# Side-chain replacements in a minibinder against a VapC toxin

The starting design was an 88-residue helical minibinder that lay with its first helix across a mostly helical patch of the target, a VapC family toxin from a bacterial type II toxin-antitoxin system.

Target sequence: MKILLDTHLLIWAKTLPARLPQAAREAIVDELAAPYFSTVSIWEASIKFGLGRDDSSLVEPRRLRSVLLESGFEELDLSARHALAVSDLPLHHGDPFDRMLITQAKLEAMLFLTADKELAEYGDPVRLVG

Starting binder sequence: MKHFMRMRFLMTPFYEYFTRELKEMRAKGIGSEEELAERARLLKEHKAYLKQFKQAMKELKKDPNSEEIKKKLVDLYKKMAAIVDKLA

Predicted structure:
């Protein structure tokens, strides 16, 4: 089963692992799962890192991407098809990164794992894990 | 093999995180001597299990169909997860 992890889950797994929900940990190590990260999440992490604020949850985006690839995660590229389809997503949530991730998950037939309860309003394919 | 790589991915940051936490607790005088000693003992066990996990992964690469090595990896992961639960 293909699963797409939201940006916060990826960052928490690397920097604040005690915050990572048990259901997310189980999905990541499930032998039958195919966990993905999106280049959208790498973009978001790069923006946060480039701002240079004192935040212990910051992660160097090149290191994050490298560790994920070395650990058997698959990378999902952002396509024009994904970018065009985001306008069809209901306006429940304003964060453009989250909207793009949900859109990618819908188009690529992935389960989207998130700890953000506000995103549960989208229903399938959003799976709340926290 | 990929799910074992993800097990290693999850367990490596826990060791680093709790090691840093223990160092800060000692520096700030937080926690009883007994509590700090127990945390240090658990971290030493976690480090040893993680080292064994990495070695077993090398062995599995040489013998990819070994169910014995795969079972060892799962057992080591469970031991590390139990330590994480105690430290959390």
């Amino acid at each position: 089963m293909k699963i797409l992890l939201d940006t916060h889950l990826l960052i928490w797994a690397k920097t604040l692992p005690a915050r990572l929900p048990q259901a997310a940990r189980e999905a990541i190590v499930d032998e039958l799962a195919a966990p993905y990260f999106s280049t959208v999440s790498i973009w978001e992490a790069s923006i946060k890192f480039g701002l240079g604020r004192d935040d212990s949850s910051l992660v160097e985006p090149r290191r994050l991407r490298s560790v994920l690839l070395e650990s058997g995660f698959e990378e999902l590229d952002l396509s024009a098809r994904h970018a065009l389809a985001v306008s069809d997503l209901p306006l429940h949530h304003g964060d453009p990164f989250d909207r793009m991730l949900i859109t990618q998950a819908k188009l690529e037939a992935m389960l989207f794992l998130t700890a953000d309860k506000e995103l549960a309003e989208y229903g399938d394919p959003v799976r709340l894990v926290g | 093999m990929k799910h074992f790589m993800r097990m290693r991915f999850l367990m490596t940051p826990f060791y680093e995180y709790f090691t840093r936490e223990l160092k800060e607790m000692r520096a700030k005088g937080i926690g009883s001597e007994e509590e700090l000693a127990e945390r240090a003992r658990l971290l030493k066990e976690h480090k040893a299990y993680l080292k064994q996990f990495k070695q077993a992964m090398k062995e599995l690469k040489k013998d990819p169909n070994s169910e014995e090595i795969k079972k060892k990896l799962v057992d080591l992961y469970k031991k590390m997860a139990a330590i994480v639960d105690k430290l959390a």

Near the beginning of helix 1, binder R6 hydrogen bonded to the target's backbone, and a turn later binder F9 sat in a largely hydrophobic patch. Farther along, binder P13, F14 and Y17 gathered around target P17, while Y77 reached over from binder helix 3 to meet target V29.

All structures and binding changes here came from a computational model, and none was measured. Each variant was built on the best design so far, called the baseline, and compared with it.

## 1. F9Y

Predicted affinity following F9Y turned out lower. Binder F9 had nestled among target A13, V67, L68, S71 and F73. Tyrosine kept those neighbours and added a hydrogen bond to the backbone of target L10, so the contacts alone did not explain the drop. Possibly the cost of burying a hydroxyl in such a nonpolar spot exceeded what the new bond returned.

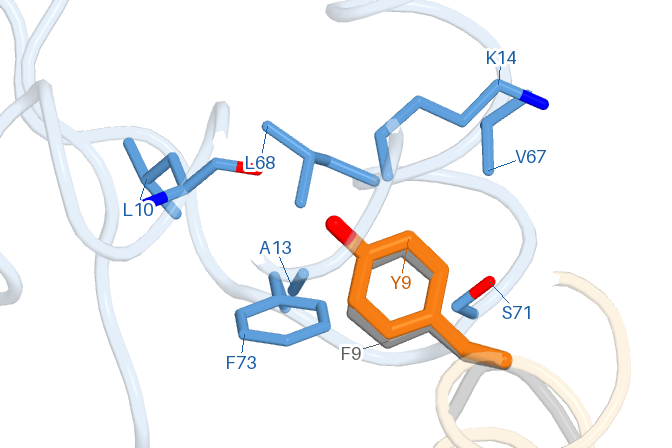
F9Y beside target L10, A13, V67, L68, S71 and F73, with the old side chain in gray, the new one in orange and target residues in blue. Only one of the repeated predictions is pictured each time, with dashes for its possible hydrogen bonds; some don't hold up in repeat predictions, and the text doesn't count them.

## 2. K2R

K2R rendered the binder neither more nor less potent at binding in the model. The lysine, at the start of helix 1, touched target G72 and formed a salt bridge with target E74. Arginine did both and also hydrogen bonded to the backbone of target G72. Either positive side chain seemed adequate, and K2 stayed.

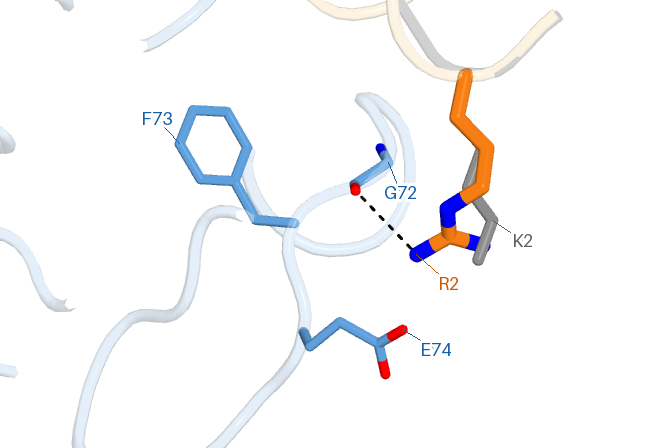
K2R shown with target G72, F73 and E74.

## 3. L10A

When L10A was introduced into the baseline, computed binding was left essentially unchanged. Binder L10 had rested against target R25, I28 and V29, whereas alanine reached only R25. Meanwhile, binder M11 picked up target R25 and binder H3 bonded to the backbone of target V29. Those gains may have offset the loss, or the leucine may have contributed little to begin with. The baseline kept L10.

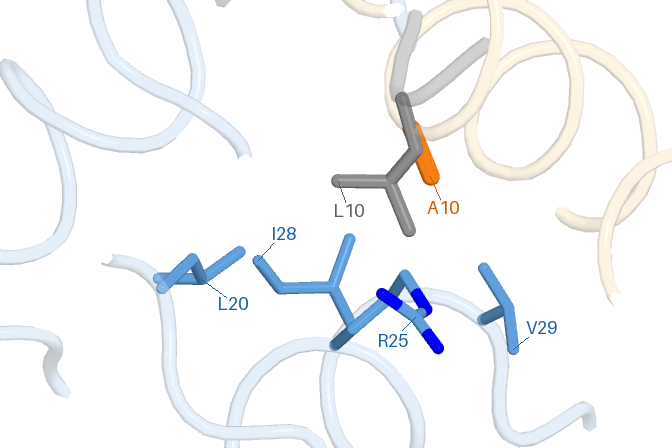
L10A shown with target L20, R25, I28 and V29.

## 4. H3V and Y77I

Modelled affinity after H3V and Y77I stood below that of the baseline. Valine at binder position 3 still touched target E31, as histidine had, but isoleucine at 77 lost the tyrosine's contact with target V29. Binder L10 slipped off that valine too. Uncovering a hydrophobic target residue was a plausible cost, although the effects of the two replacements could not be separated. Both were dropped.

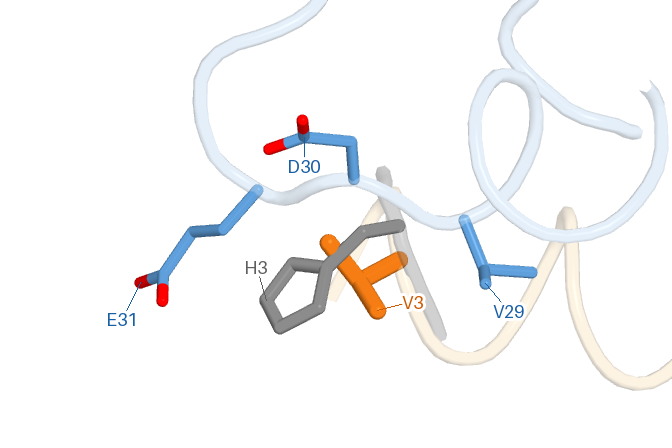
H3V next to target V29, D30 and E31.

## 5. M7Q and Y77D

Honestly, the M7Q and Y77D mutant looked like a step backward in the prediction. Binder M7 and Y77 had both leaned on target V29. Glutamine maintained its contact, while the short, charged aspartate found no lasting partner. Polar groups probably made poorer company for a valine than methionine and an aromatic ring did, but neither replacement was tested alone.

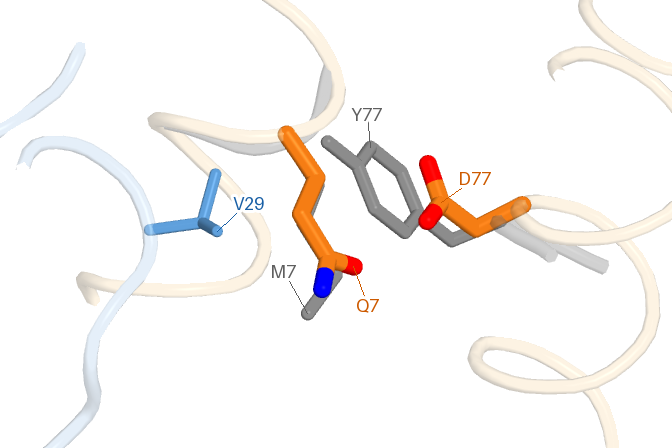
M7Q and Y77D shown with target V29.

## 6. R6Y and D85E

The model's output for R6Y with D85E was essentially unaltered binding. Binder R6 had hydrogen bonded to the backbone of target I28, D30, A33 and G72 while lying against target I28, P35 and F73. Tyrosine retained only the bond to target G72, but it preserved the packing and extended it to target S71 and G72, which may have compensated.

On helix 3, binder D85 had only grazed target R25, and glutamate made no persistent contact. Neither replacement was carried forward.

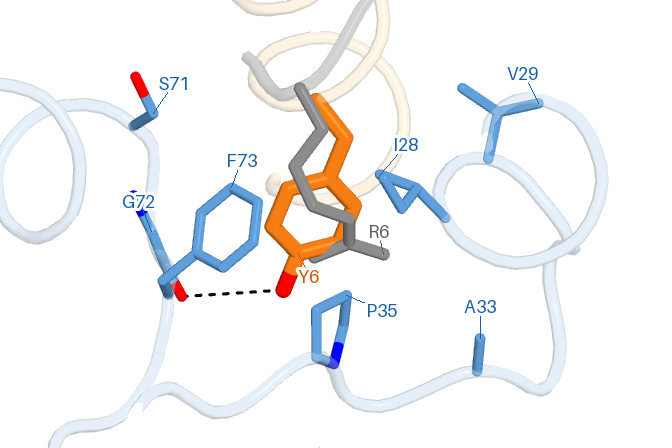
R6Y among target I28, A33, P35, S71, G72 and F73.

## 7. F18Y and E21Q

Predicted affinity following F18Y and E21Q turned out higher, and this variant became the baseline. Neither of these helix 1 positions had been in regular contact with the target. Afterward, binder Y18 just brushed target A18, and binder Q21 still had no stable partner.

The contacts offered little explanation. Adding a hydroxyl at the rim of the interface or removing a negative charge might have helped, but the credit belonged to the pair.

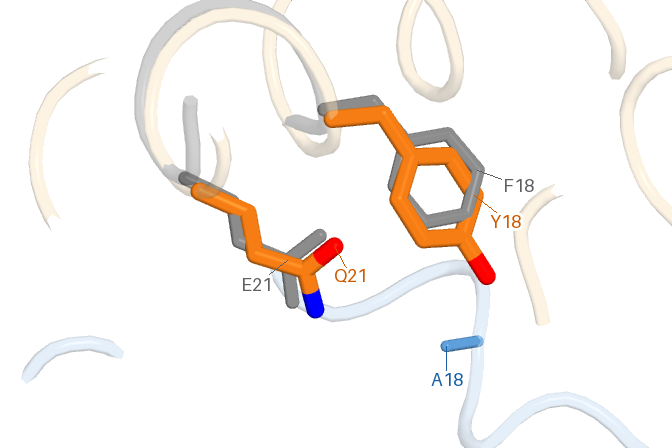
F18Y and E21Q shown with target A18.

## 8. R6W

R6W rendered the binder less potent at binding the target, as modelled. Tryptophan spread over target I28, V29, A33, P35 and F73 and bonded to the backbone of target S71. However, it gave up arginine's bonds to target I28, D30, A33 and G72, and binder K2 lost touch with target G72. A guanidinium group can donate hydrogen bonds in several directions, and a broad indole with a single donor apparently could not stand in for it.

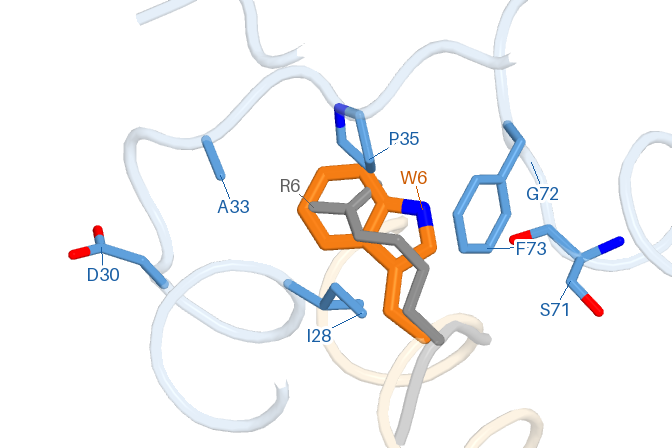
R6W among target I28, D30, A33, P35, S71 and F73.

## 9. R6E

When R6E went into the baseline, predicted binding was weakened. Glutamate still touched target I28 and P35 but made none of arginine's backbone hydrogen bonds. That made chemical sense, since backbone carbonyls need donors and a carboxylate offers only acceptors. New contacts between binder H3 and target V29 were evidently not enough to make up the difference.

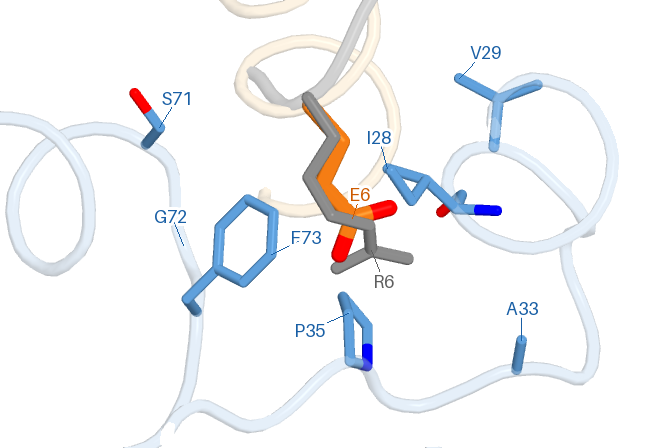
R6E shown with target I28, V29, A33, P35, G72 and F73.

## 10. R6N and R20A

Computed affinity after R6N and R20A stood below the baseline's. Asparagine at binder position 6 touched target I28 and bonded to its backbone, but seemed too short to reach arginine's other partners. Alanine at binder position 20 removed a faint contact with target T15. The larger loss of contacts made position 6 the likelier cause, though this variant did not isolate it. Both arginines stayed.

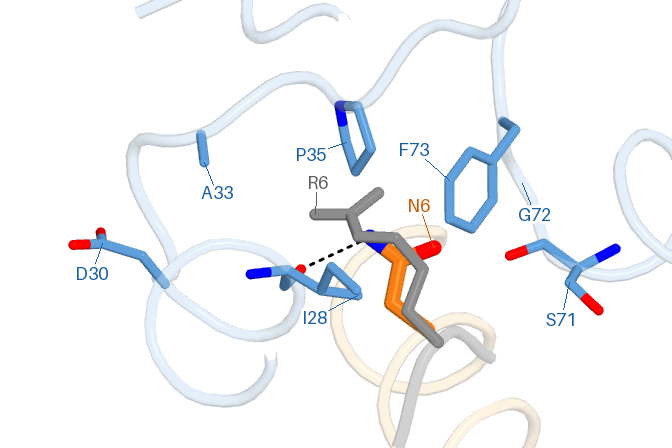
R6N shown with target I28, D30, A33, P35, G72 and F73.

## 11. H3R and Y17I

Frankly, the H3R and Y17I mutant looked like a setback in the model. Arginine at binder position 3 kept the contact with target E31 and added packing and a backbone hydrogen bond at target V29. Binder Y17 had covered target L16, P17 and A18, whereas isoleucine met target T15 and P17.

Aromatic rings often stack well on proline, so losing the ring may have hurt. Yet binder R6 also lost its bond to target A33, and either replacement could have been responsible. A new salt bridge from binder D85 to target R25 did not rescue the pair.

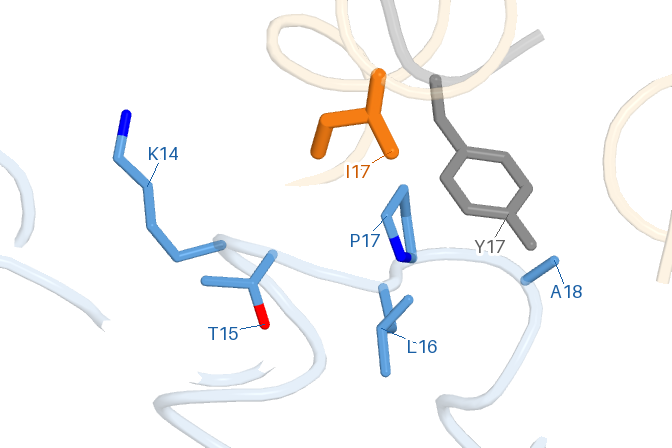
Y17I beside target T15, L16, P17 and A18.

## 12. F9R and Y17F

The model's verdict on F9R with Y17F was severely impaired binding. Arginine at binder position 9 formed a salt bridge with target E70 and still touched target S71, but it abandoned target A13, V67, L68 and F73. Neighbouring binder L10 also came away from target I28 and V29. Phenylalanine at binder position 17 changed less, holding target P17 and A18 while losing L16.

Vacating the hydrophobic patch was the most plausible reason for so large a fall, although a contribution from Y17F could not be excluded.

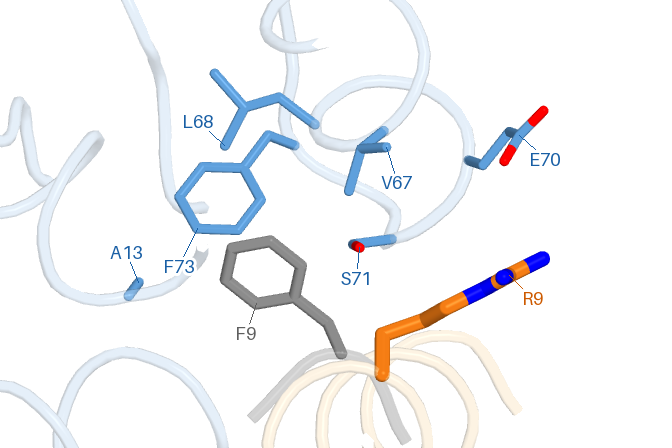
F9R shown with target A13, V67, L68, E70, S71 and F73.

## 13. L10V

Expected affinity following L10V turned out about the same. Valine reached target R25, I28 and V29, just as leucine had. Together with the earlier alanine variant, this suggested that binder position 10 was tolerant of smaller nonpolar side chains. Leucine remained in the baseline.

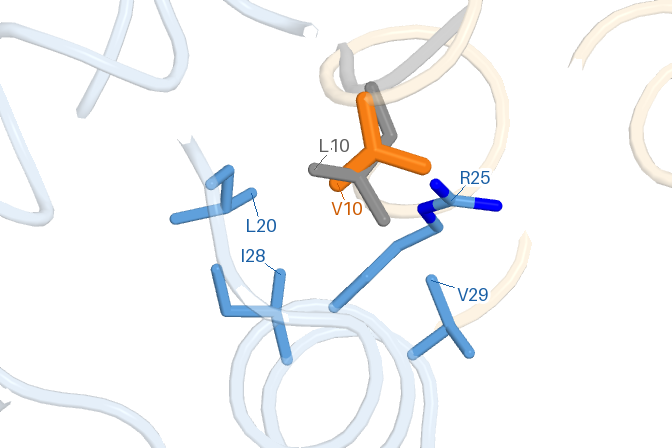
L10V beside target L20, R25, I28 and V29.

## 14. P13S

P13S rendered the binder more potent in predicted binding, and it joined F18Y and E21Q in the baseline. Binder P13 had sat within helix 1, against target K14 and P17. Serine preserved those contacts and added a hydrogen bond to the backbone of target A13.

The interface shifted elsewhere as well. Binder E16 gained a salt bridge with target K14, and binder R6 gained contact with target G72 and a backbone-to-backbone bond with target S71. In exchange, binder F9 lost target L68, and binder L10 lost target I28 and V29. Proline lacks an amide hydrogen and tends to distort helices, so the benefit may have come from a better-seated helix, the new hydrogen bond, or both.

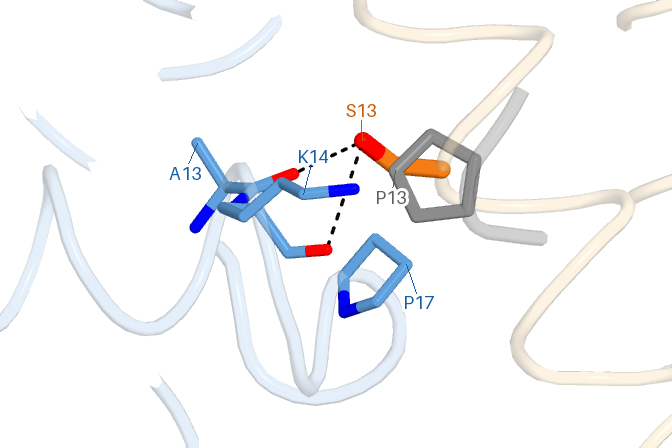
Binder P13S next to target A13, K14 and P17.

## 15. H3Q

When H3Q was introduced into the new baseline, modelled binding hardly moved. Histidine had touched only target E31. Glutamine also reached target D30 and hydrogen bonded to the backbone of target V29. Such polar contacts may simply have replaced equally good ones with water, and H3 was retained.

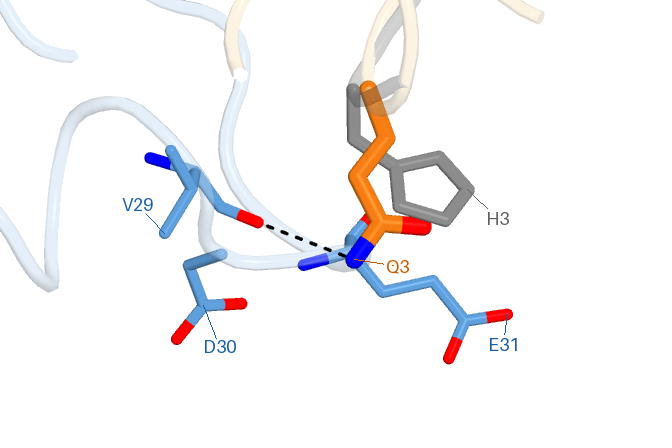
H3Q next to target V29, D30 and E31.

## 16. M5Q

Predicted affinity after M5Q stood level with that of the baseline. Binder M5 had lain against target S71 and G72, where a target helix gives way to a loop, and glutamine held on to S71 alone. Those small residues offer little hydrophobic surface, which may be why a polar side chain of similar length served equally well. M5 stayed.

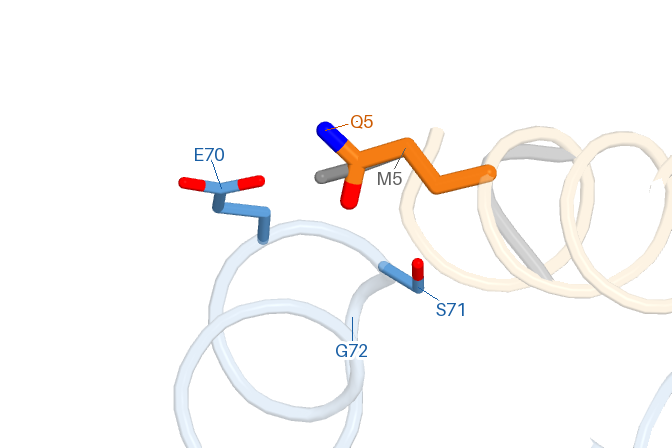
M5Q beside target E70, S71 and G72.

## 17. F9W

Honestly, the F9W mutant looked like a step backward for computed binding. In this baseline, binder F9 touched target A13, K14, V67, S71 and F73. Tryptophan kept them all and added target L68, but binder R6 lost its packing against target G72 and binder S13 lost target K14. The bigger ring may have nudged the helix out of its preferred position, and it was not kept.

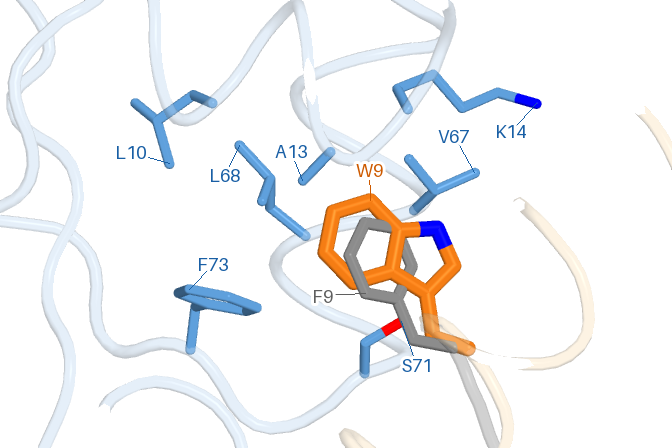
F9W among target A13, K14, V67, L68, S71 and F73.

## The final design and what this target wants

The best design carried P13S, F18Y and E21Q, and its predicted binding was far better than that of the start. The model was confident in its interface.

Final binder sequence: MKHFMRMRFLMTSFYEYYTRQLKEMRAKGIGSEEELAERARLLKEHKAYLKQFKQAMKELKKDPNSEEIKKKLVDLYKKMAAIVDKLA

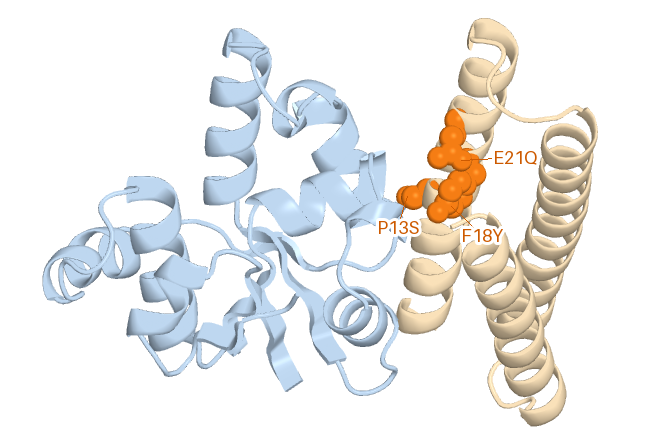
The whole final complex, with the target in pale blue, the binder in pale orange and the side chains changed by P13S, F18Y and E21Q as orange spheres.

The predictions favored a helix anchored by binder positions 6 and 9. Position 9 did best with phenylalanine against target A13, V67 and F73. Adding a hydroxyl or enlarging the ring hurt, and the variant with arginine there fell furthest. Position 6 suited arginine, a long hydrogen-bond donor able to reach the target backbone at I28, D30, A33 and G72. Tyrosine held level there in a paired variant, while variants with tryptophan, glutamate or asparagine lost ground.

Farther along the binder, the predictions favored serine over proline at 13, and Y18 with Q21 as a pair. Evidence from paired replacements also supported keeping an aromatic residue at 17 against target P17, and binder M7 and Y77 against target V29. Binder positions 2, 3, 5 and 10 accepted the single replacements tried without benefiting from them. The changes to avoid, as far as the model could tell, were those that altered the phenylalanine at 9, stripped position 6 of its reach to the target backbone, or uncovered target V29 by removing binder Y77.